Interviewer: The target is the Gnk2-homologous domain of Arabidopsis thaliana cysteine-rich repeat secretory protein 1: TYLLSYCYTSGNYTPNSSYKSNLDTLISVLDSQSSNKGFYSYASGSSPTTTVYGSYLCRGDISSSTCETCISRASKNVFIWCPVQKEAIIWYEECFLRYSSRKI

The starting binder is a nanobody: EVQLVESGGGLVQPGRSLTLSCAASGFAVSTTTMGWYRQAPGKQRELVAAINSYLTYEADSVKGRFTISRDNAKNSIYLQMNSLRPEDTALYYCARQEFDGNISRLVWGQGTQVTVSS

Predicted starting complex, target first:
Amino acid sequence: TYLLSYCYTSGNYTPNSSYKSNLDTLISVLDSQSSNKGFYSYASGSSPTTTVYGSYLCRGDISSSTCETCISRASKNVFIWCPVQKEAIIWYEECFLRYSSRKI
Amino acid sequence: EVQLVESGGGLVQPGRSLTLSCAASGFAVSTTTMGWYRQAPGKQRELVAAINSYLTYEADSVKGRFTISRDNAKNSIYLQMNSLRPEDTALYYCARQEFDGNISRLVWGQGTQVTVSS
Repeated sequence: TYLLSYCYTSGNYTPNSSYKSNLDTLISVLDSQSSNKGFYSYASGSSPTTTVYGSYLCRGDISSSTCETCISRASKNVFIWCPVQKEAIIWYEECFLRYSSRKI
Repeated sequence: EVQLVESGGGLVQPGRSLTLSCAASGFAVSTTTMGWYRQAPGKQRELVAAINSYLTYEADSVKGRFTISRDNAKNSIYLQMNSLRPEDTALYYCARQEFDGNISRLVWGQGTQVTVSS
């Protein structure tokens, strides 16, 4: 169940930018890990100005399949709720997913 | 005062189509993310489709069958529901994203019932 999202309005990325490309890669990597791990963090990119940092956490009392479903939804929906912000968090009852231009 | 009024629900046979409407007042639909949620009896409310200035989204369970759209002149969003199935039976809610600082939350309409049965 979706609870809320937190979108930092102090910094936006441009669609079709290197930041967006690195963000898409980050989200794909986080999503791919969710079938095996209840927590994962990753940094996507090689330049200080375009690198994106992110992580997810699932509740410790849910199954791996519930975690995977939650992170898959979060990966798609974070861009609906925070379409251009460089930093965002999306919260569900079962998990959260976050990304930032700053190390987390 | 923000208001969301859903309409267009009803009883239909499987395979048929419906168009849901959500008329908004108190804000412009073009300025925020809006969506359609549904809640079947005994289940949690789930996102079906959403739209903002950059993209649209339809849930995997309805992709290819349901399409969200927006008409800024009528200050409304719509859900075109094709090839309806009994599992689409639910109370359908229009929702609007609202910000309190950087935190977003949802404002809900009253809902419109869609029942798909032979």

How does it sit on the target?

Designer: The prediction cannot place it with confidence. All structures and outcomes here are computed rather than measured, with each effect judged from the predicted interface. Numbering is sequential along each chain, not an antibody scheme.

Interviewer: Each round builds on the best design so far, the parent. Does T32→S, in the binder's CDR1 loop, push affinity up or down?

Designer: Down, by prediction. Serine lacks threonine's methyl group, but neither version has a reliable pose, so contacts cannot explain the drop.

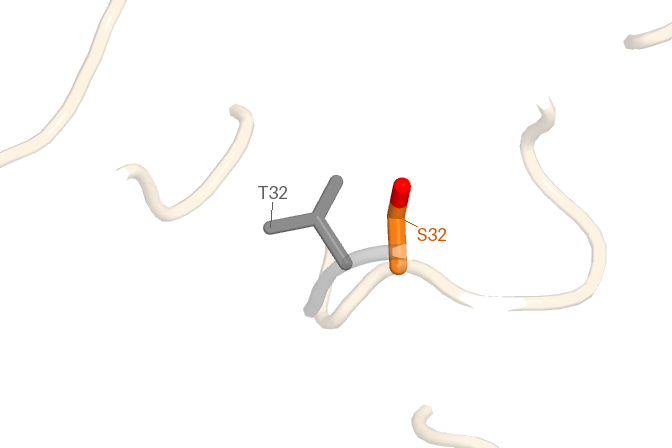
T32→S has no target residue near enough to draw; close-ups show old side chains in gray, new ones in orange and target residues in blue. In every panel, a dashed line is a polar contact in that particular model; the text counts only contacts that most of the models share.

Interviewer: Good or bad for binding: N102→L with I103→W, in CDR3?

Designer: Bad, as modelled. One removes a polar amide and the other adds a bulky ring. With both changed and no settled pose, I cannot apportion blame.

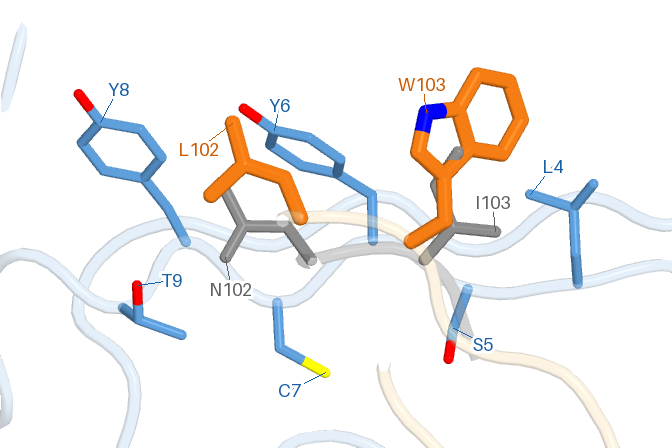
N102→L and I103→W are shown with target residues L4 through T9.

Interviewer: Would E98→R, also in CDR3, make the binder better?

Designer: Probably not; it looks unchanged. Reversing the charge leaves the placement uncertain, and the parent stays.

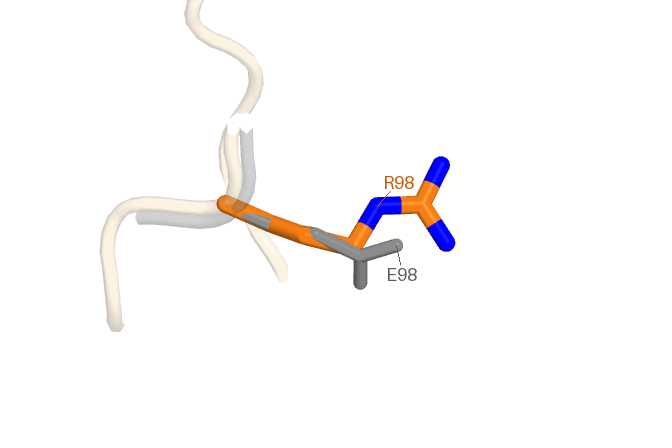
E98→R is shown with no target residue in drawing range.

Interviewer: Does Y54→L, in CDR2, give better affinity than the parent has?

Designer: No, predicted affinity is probably poorer. An aromatic ring gives way to a smaller, branched chain, but there are no dependable contacts to interpret.

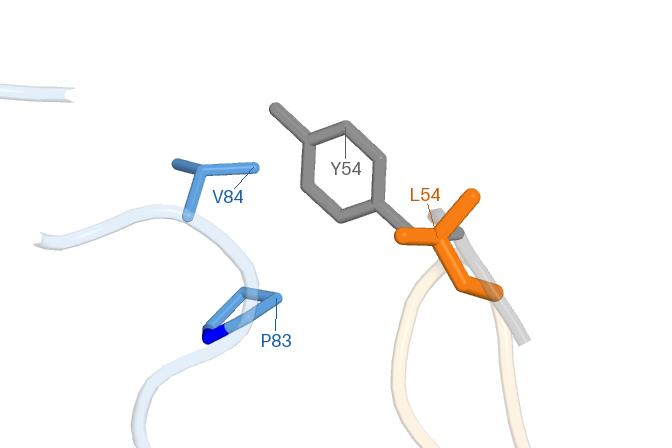
Y54→L is shown with target P83 and V84.

Interviewer: Does N102→L alone lose or gain affinity?

Designer: It probably loses predicted affinity. Leucine may therefore have contributed to the earlier pair's decline, though the binder's position is still unresolved.

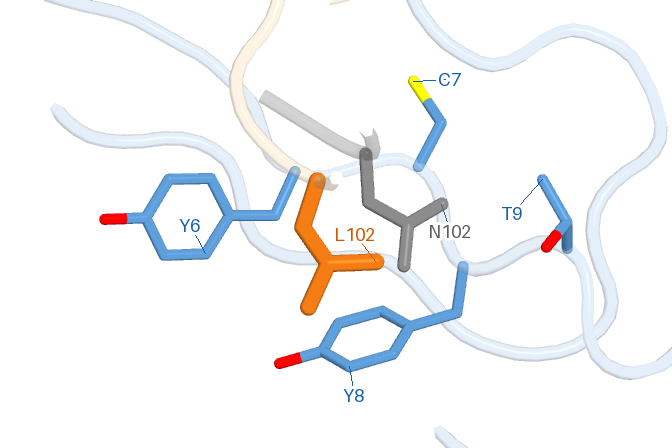
N102→L is shown with target Y6 through T9.

Interviewer: What is your view of L55→I in CDR2 with S104→G in CDR3: affinity up or down?

Designer: Up, in the prediction, and this becomes the parent. A definite pose emerges, with binder I55 against I80 in the target's helix and binder G104 hydrogen bonding, backbone to backbone, with S5 in a target strand. Glycine's small size and flexibility may let the loop approach that strand, but neither substitution is isolated.

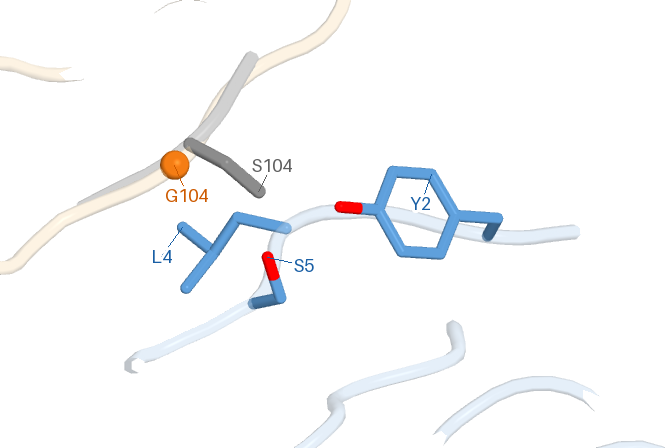
S104→G is shown with target Y2, L4 and S5.

Interviewer: Is Y54→F good or bad for binding?

Designer: Neither, as computed, so tyrosine stays. Both rings rest on target P83 and V84, suggesting that the hydroxyl is dispensable. Elsewhere, binder Q44 gains a hydrogen bond to target E93, while binder Y37 loses contact with target W81.

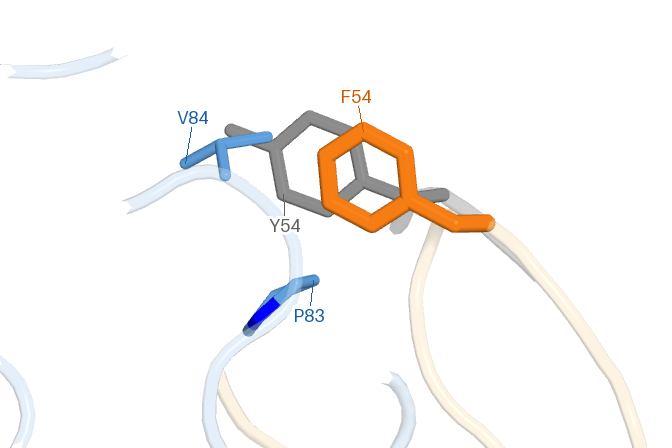
Y54→F is shown with target P83 and V84.

Interviewer: Would Y54→T with Q97→F, in CDR3, improve the binder?

Designer: Probably not; it looks far worse, and the pose becomes uncertain. In the parent, Q97 hydrogen bonds to target S5 and the backbone of target W81, and also lies against that tryptophan. Phenylalanine cannot supply those bonds, and threonine offers less surface than a ring to target P83 and V84. Either loss could matter.

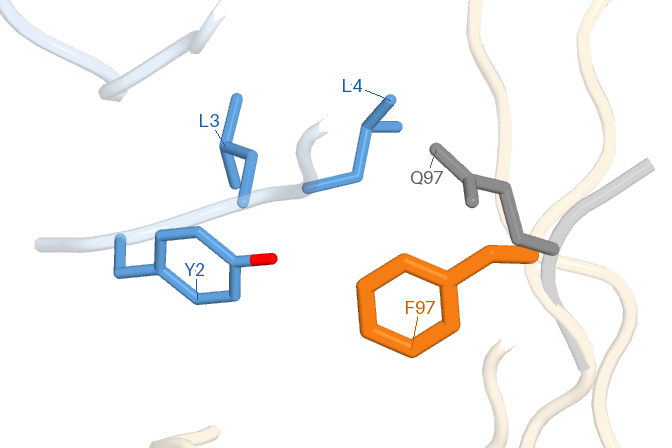
Q97→F is shown with target Y2, L3 and L4, the old binder laid onto the new pose.

Interviewer: Does N102→L give better affinity than this parent has?

Designer: No, predicted affinity is about equal, and asparagine stays. Its side-chain hydrogen bonds to target Y6 and T9 disappear, but leucine packs against both residues and keeps the backbone bond to target C7. Binder T33 and A50 gain contact with target I80, while binder I103 loses target Y6. New packing may offset the lost bonds.

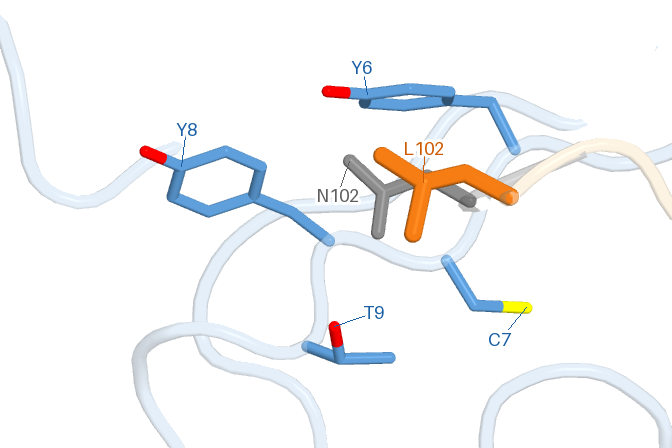
N102→L is shown beside target Y6, C7, Y8 and T9.

Interviewer: Could you tell me whether F99→Y, in CDR3, loses or gains affinity?

Designer: It loses a great deal of predicted affinity. Binder F99 leans on target C7, whereas the tyrosine version cannot be placed reliably. Only a hydroxyl is added, so I suspect this spot lacks either room or a polar partner for it.

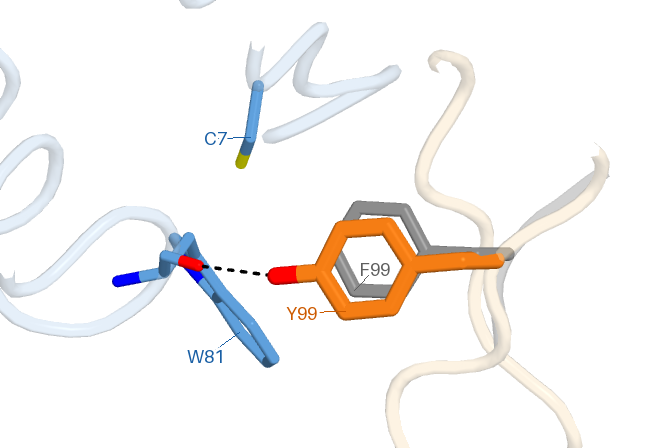
F99→Y is shown with target C7 and W81.

Interviewer: Do T32→S and S53→N, in CDR1 and CDR2, together move affinity up or down?

Designer: Up, as modelled, and both are carried forward. Neither position touches the target steadily before or after, so contacts do not explain it. T32→S alone hurts the starting design, but that different background does not justify crediting N53.

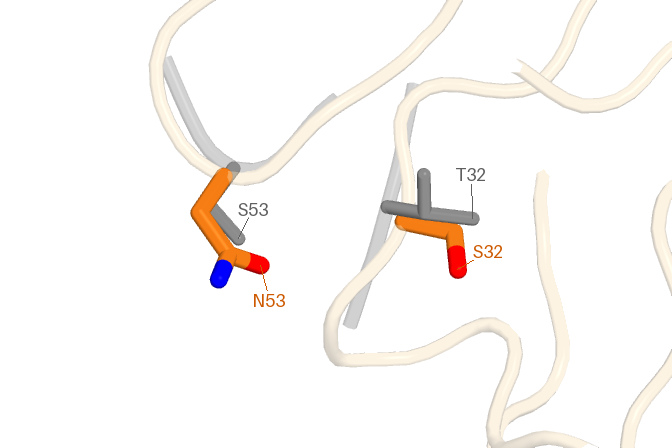
T32→S and S53→N are shown with no target residue close enough to draw.

Interviewer: Good or bad for binding: N102→W with L106→Y, both in CDR3?

Designer: Very bad, by prediction, leaving no trustworthy pose. The parent's N102 fits against target Y6 and C7 and hydrogen bonds with C7 and T9, while its L106 nestles against target Y2 and W81. Larger rings could crowd either site, and I cannot separate their effects.

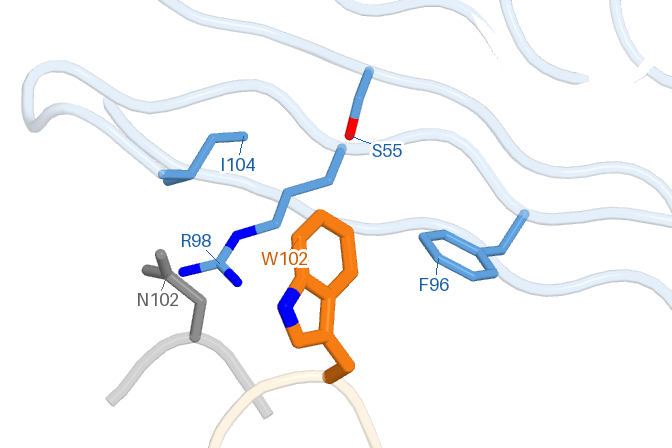
N102→W is shown with target S55, F96, R98 and I104, the old binder laid onto the new pose.

Interviewer: Would E98→R make the current parent better?

Designer: Probably, yes, though only slightly, and it is kept. Neither side chain has a persistent target contact to explain it. The same substitution looks neutral in the starting design, so its effect may depend on context.

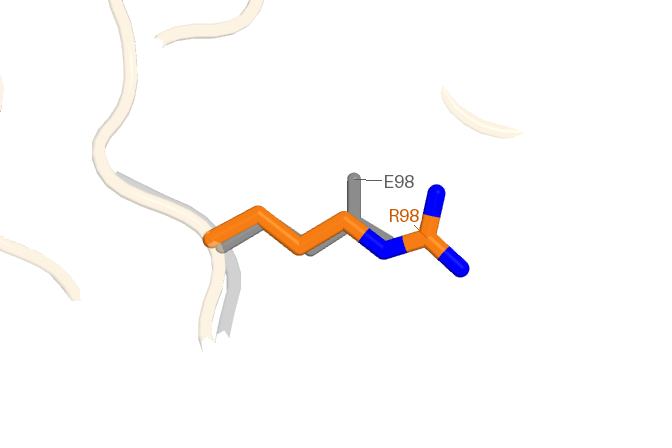
E98→R is shown without target residues, none being near enough.

Interviewer: Does D100→R, nearby in CDR3, give better affinity than the parent has?

Designer: Yes, better predicted affinity, making it the new parent. Again an acidic residue turns basic, with no stable target contact either way. A more positive loop might help indirectly, but that is conjecture.

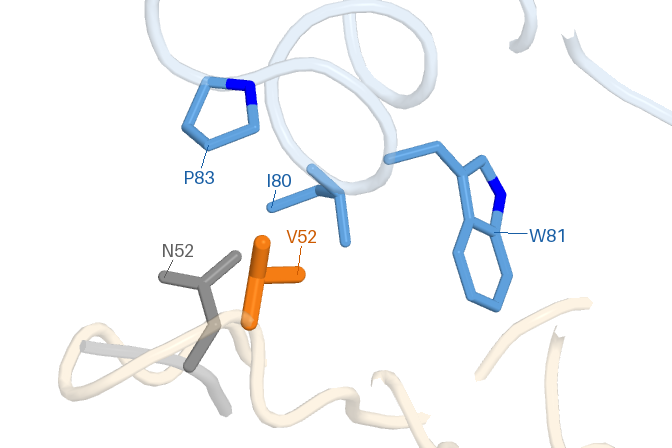
N52→V is shown with target I80, W81 and P83.

Interviewer: And what about N52→V, in CDR2, which comes just before D100→R and is compared with the parent that still has D100: does it lose or gain affinity?

Designer: It loses heavily in the prediction and is not kept. Binder N52 hydrogen bonds to the backbone of target I80. Valine's side chain cannot, which may be why the pose no longer holds.

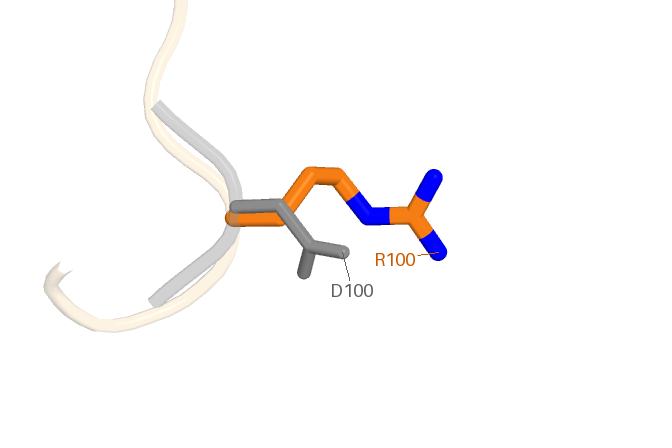
D100→R is shown with no target residue near enough to draw.

Interviewer: With R100 in the parent, does G104→Q push affinity up or down?

Designer: Far down, as computed, and the placement becomes unclear. Binder G104 uses its backbone to hydrogen bond with target Y2 and S5. A long side chain probably obstructs that close approach or disfavors the backbone shape it needs.

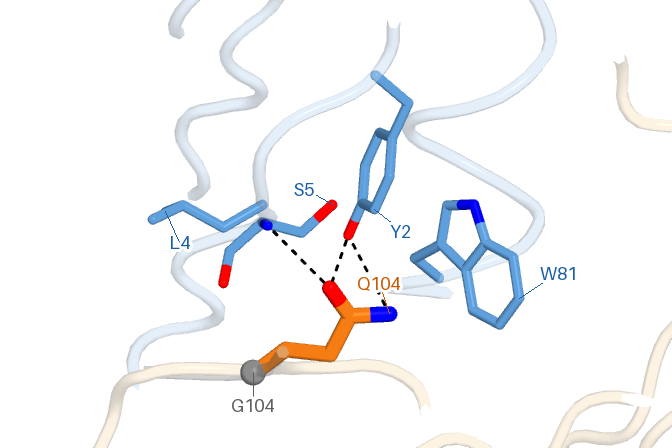
G104→Q is shown with target Y2, L4, S5 and W81.

Interviewer: Is Y57→F, in CDR2, with G104→H good or bad for binding?

Designer: Very bad, as modelled, with no dependable pose. The parent's Y57 lies against target I80, and phenylalanine retains the ring. Histidine adds bulk where glycine meets target Y2 and S5. The glutamine result makes it the likelier cause, without clearing Y57→F.

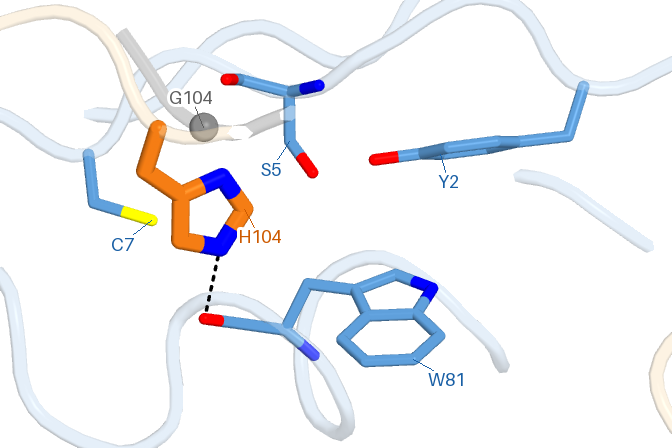
G104→H is shown with target Y2, S5, C7 and W81.

Interviewer: Would I55→V with I103→V make the binder better?

Designer: Probably not; it looks unchanged, so both isoleucines stay. Each loses a methyl group. Binder V55 no longer holds contact with target I80, and V103 only grazes target L4, S5 and Y6, where isoleucine packs against L4 and Y6. Binder Q44 gains a hydrogen bond to target E94, which may compensate.

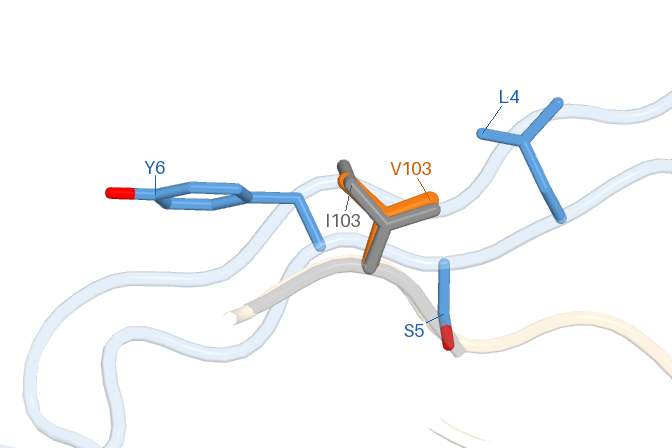
I103→V is shown with target L4, S5 and Y6.

Interviewer: Which design comes out best overall?

Designer: The one carrying T32→S, S53→N, L55→I, E98→R, D100→R and S104→G. It is predicted to be far better than the start, with moderate confidence in its interface: EVQLVESGGGLVQPGRSLTLSCAASGFAVSTSTMGWYRQAPGKQRELVAAINNYITYEADSVKGRFTISRDNAKNSIYLQMNSLRPEDTALYYCARQRFRGNIGRLVWGQGTQVTVSS

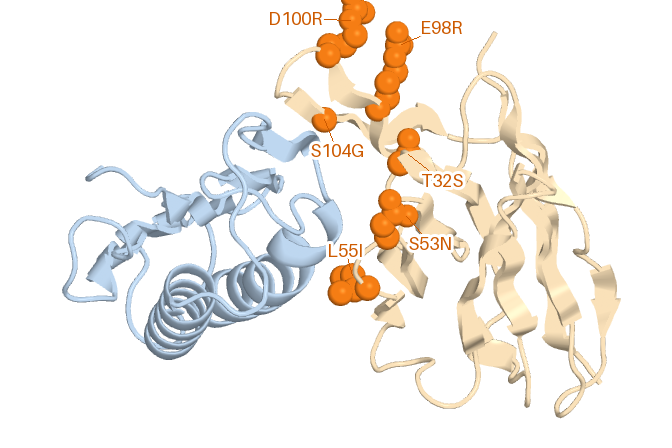
The final complex shows the target in pale blue and the binder in pale orange, with side chains that differ from the start as orange spheres.

Interviewer: What does this target want from a binder?

Designer: The predictions favor a CDR3 that pairs with the target's strand, through backbone bonds from binder N102 to target C7 and binder G104 to target S5. Binder F99 and I103 pack alongside. On the helix, target W81 is surrounded by binder T33, Y37, L47, Q97 and L106, while target I80 meets binder I55 and Y57. Binder T33, N52 and Q97 hydrogen bond to the backbone there, and binder D60 forms a salt bridge with target K76.

In the binder, the predictions favor glycine at 104, phenylalanine at 99, asparagine at 52 and probably an aromatic ring at 54, over target P83 and V84. They also favor arginines at 98 and 100, and S32 paired with N53, without contacts to say why. Leucine at 102 is tolerated once the pose is established, as are valines at 55 and 103 together. They argue against bulk at 104, a hydroxyl at 99 and valine at 52. From paired substitutions only, they also suggest caution with large aromatic rings at 97, 102 and 106.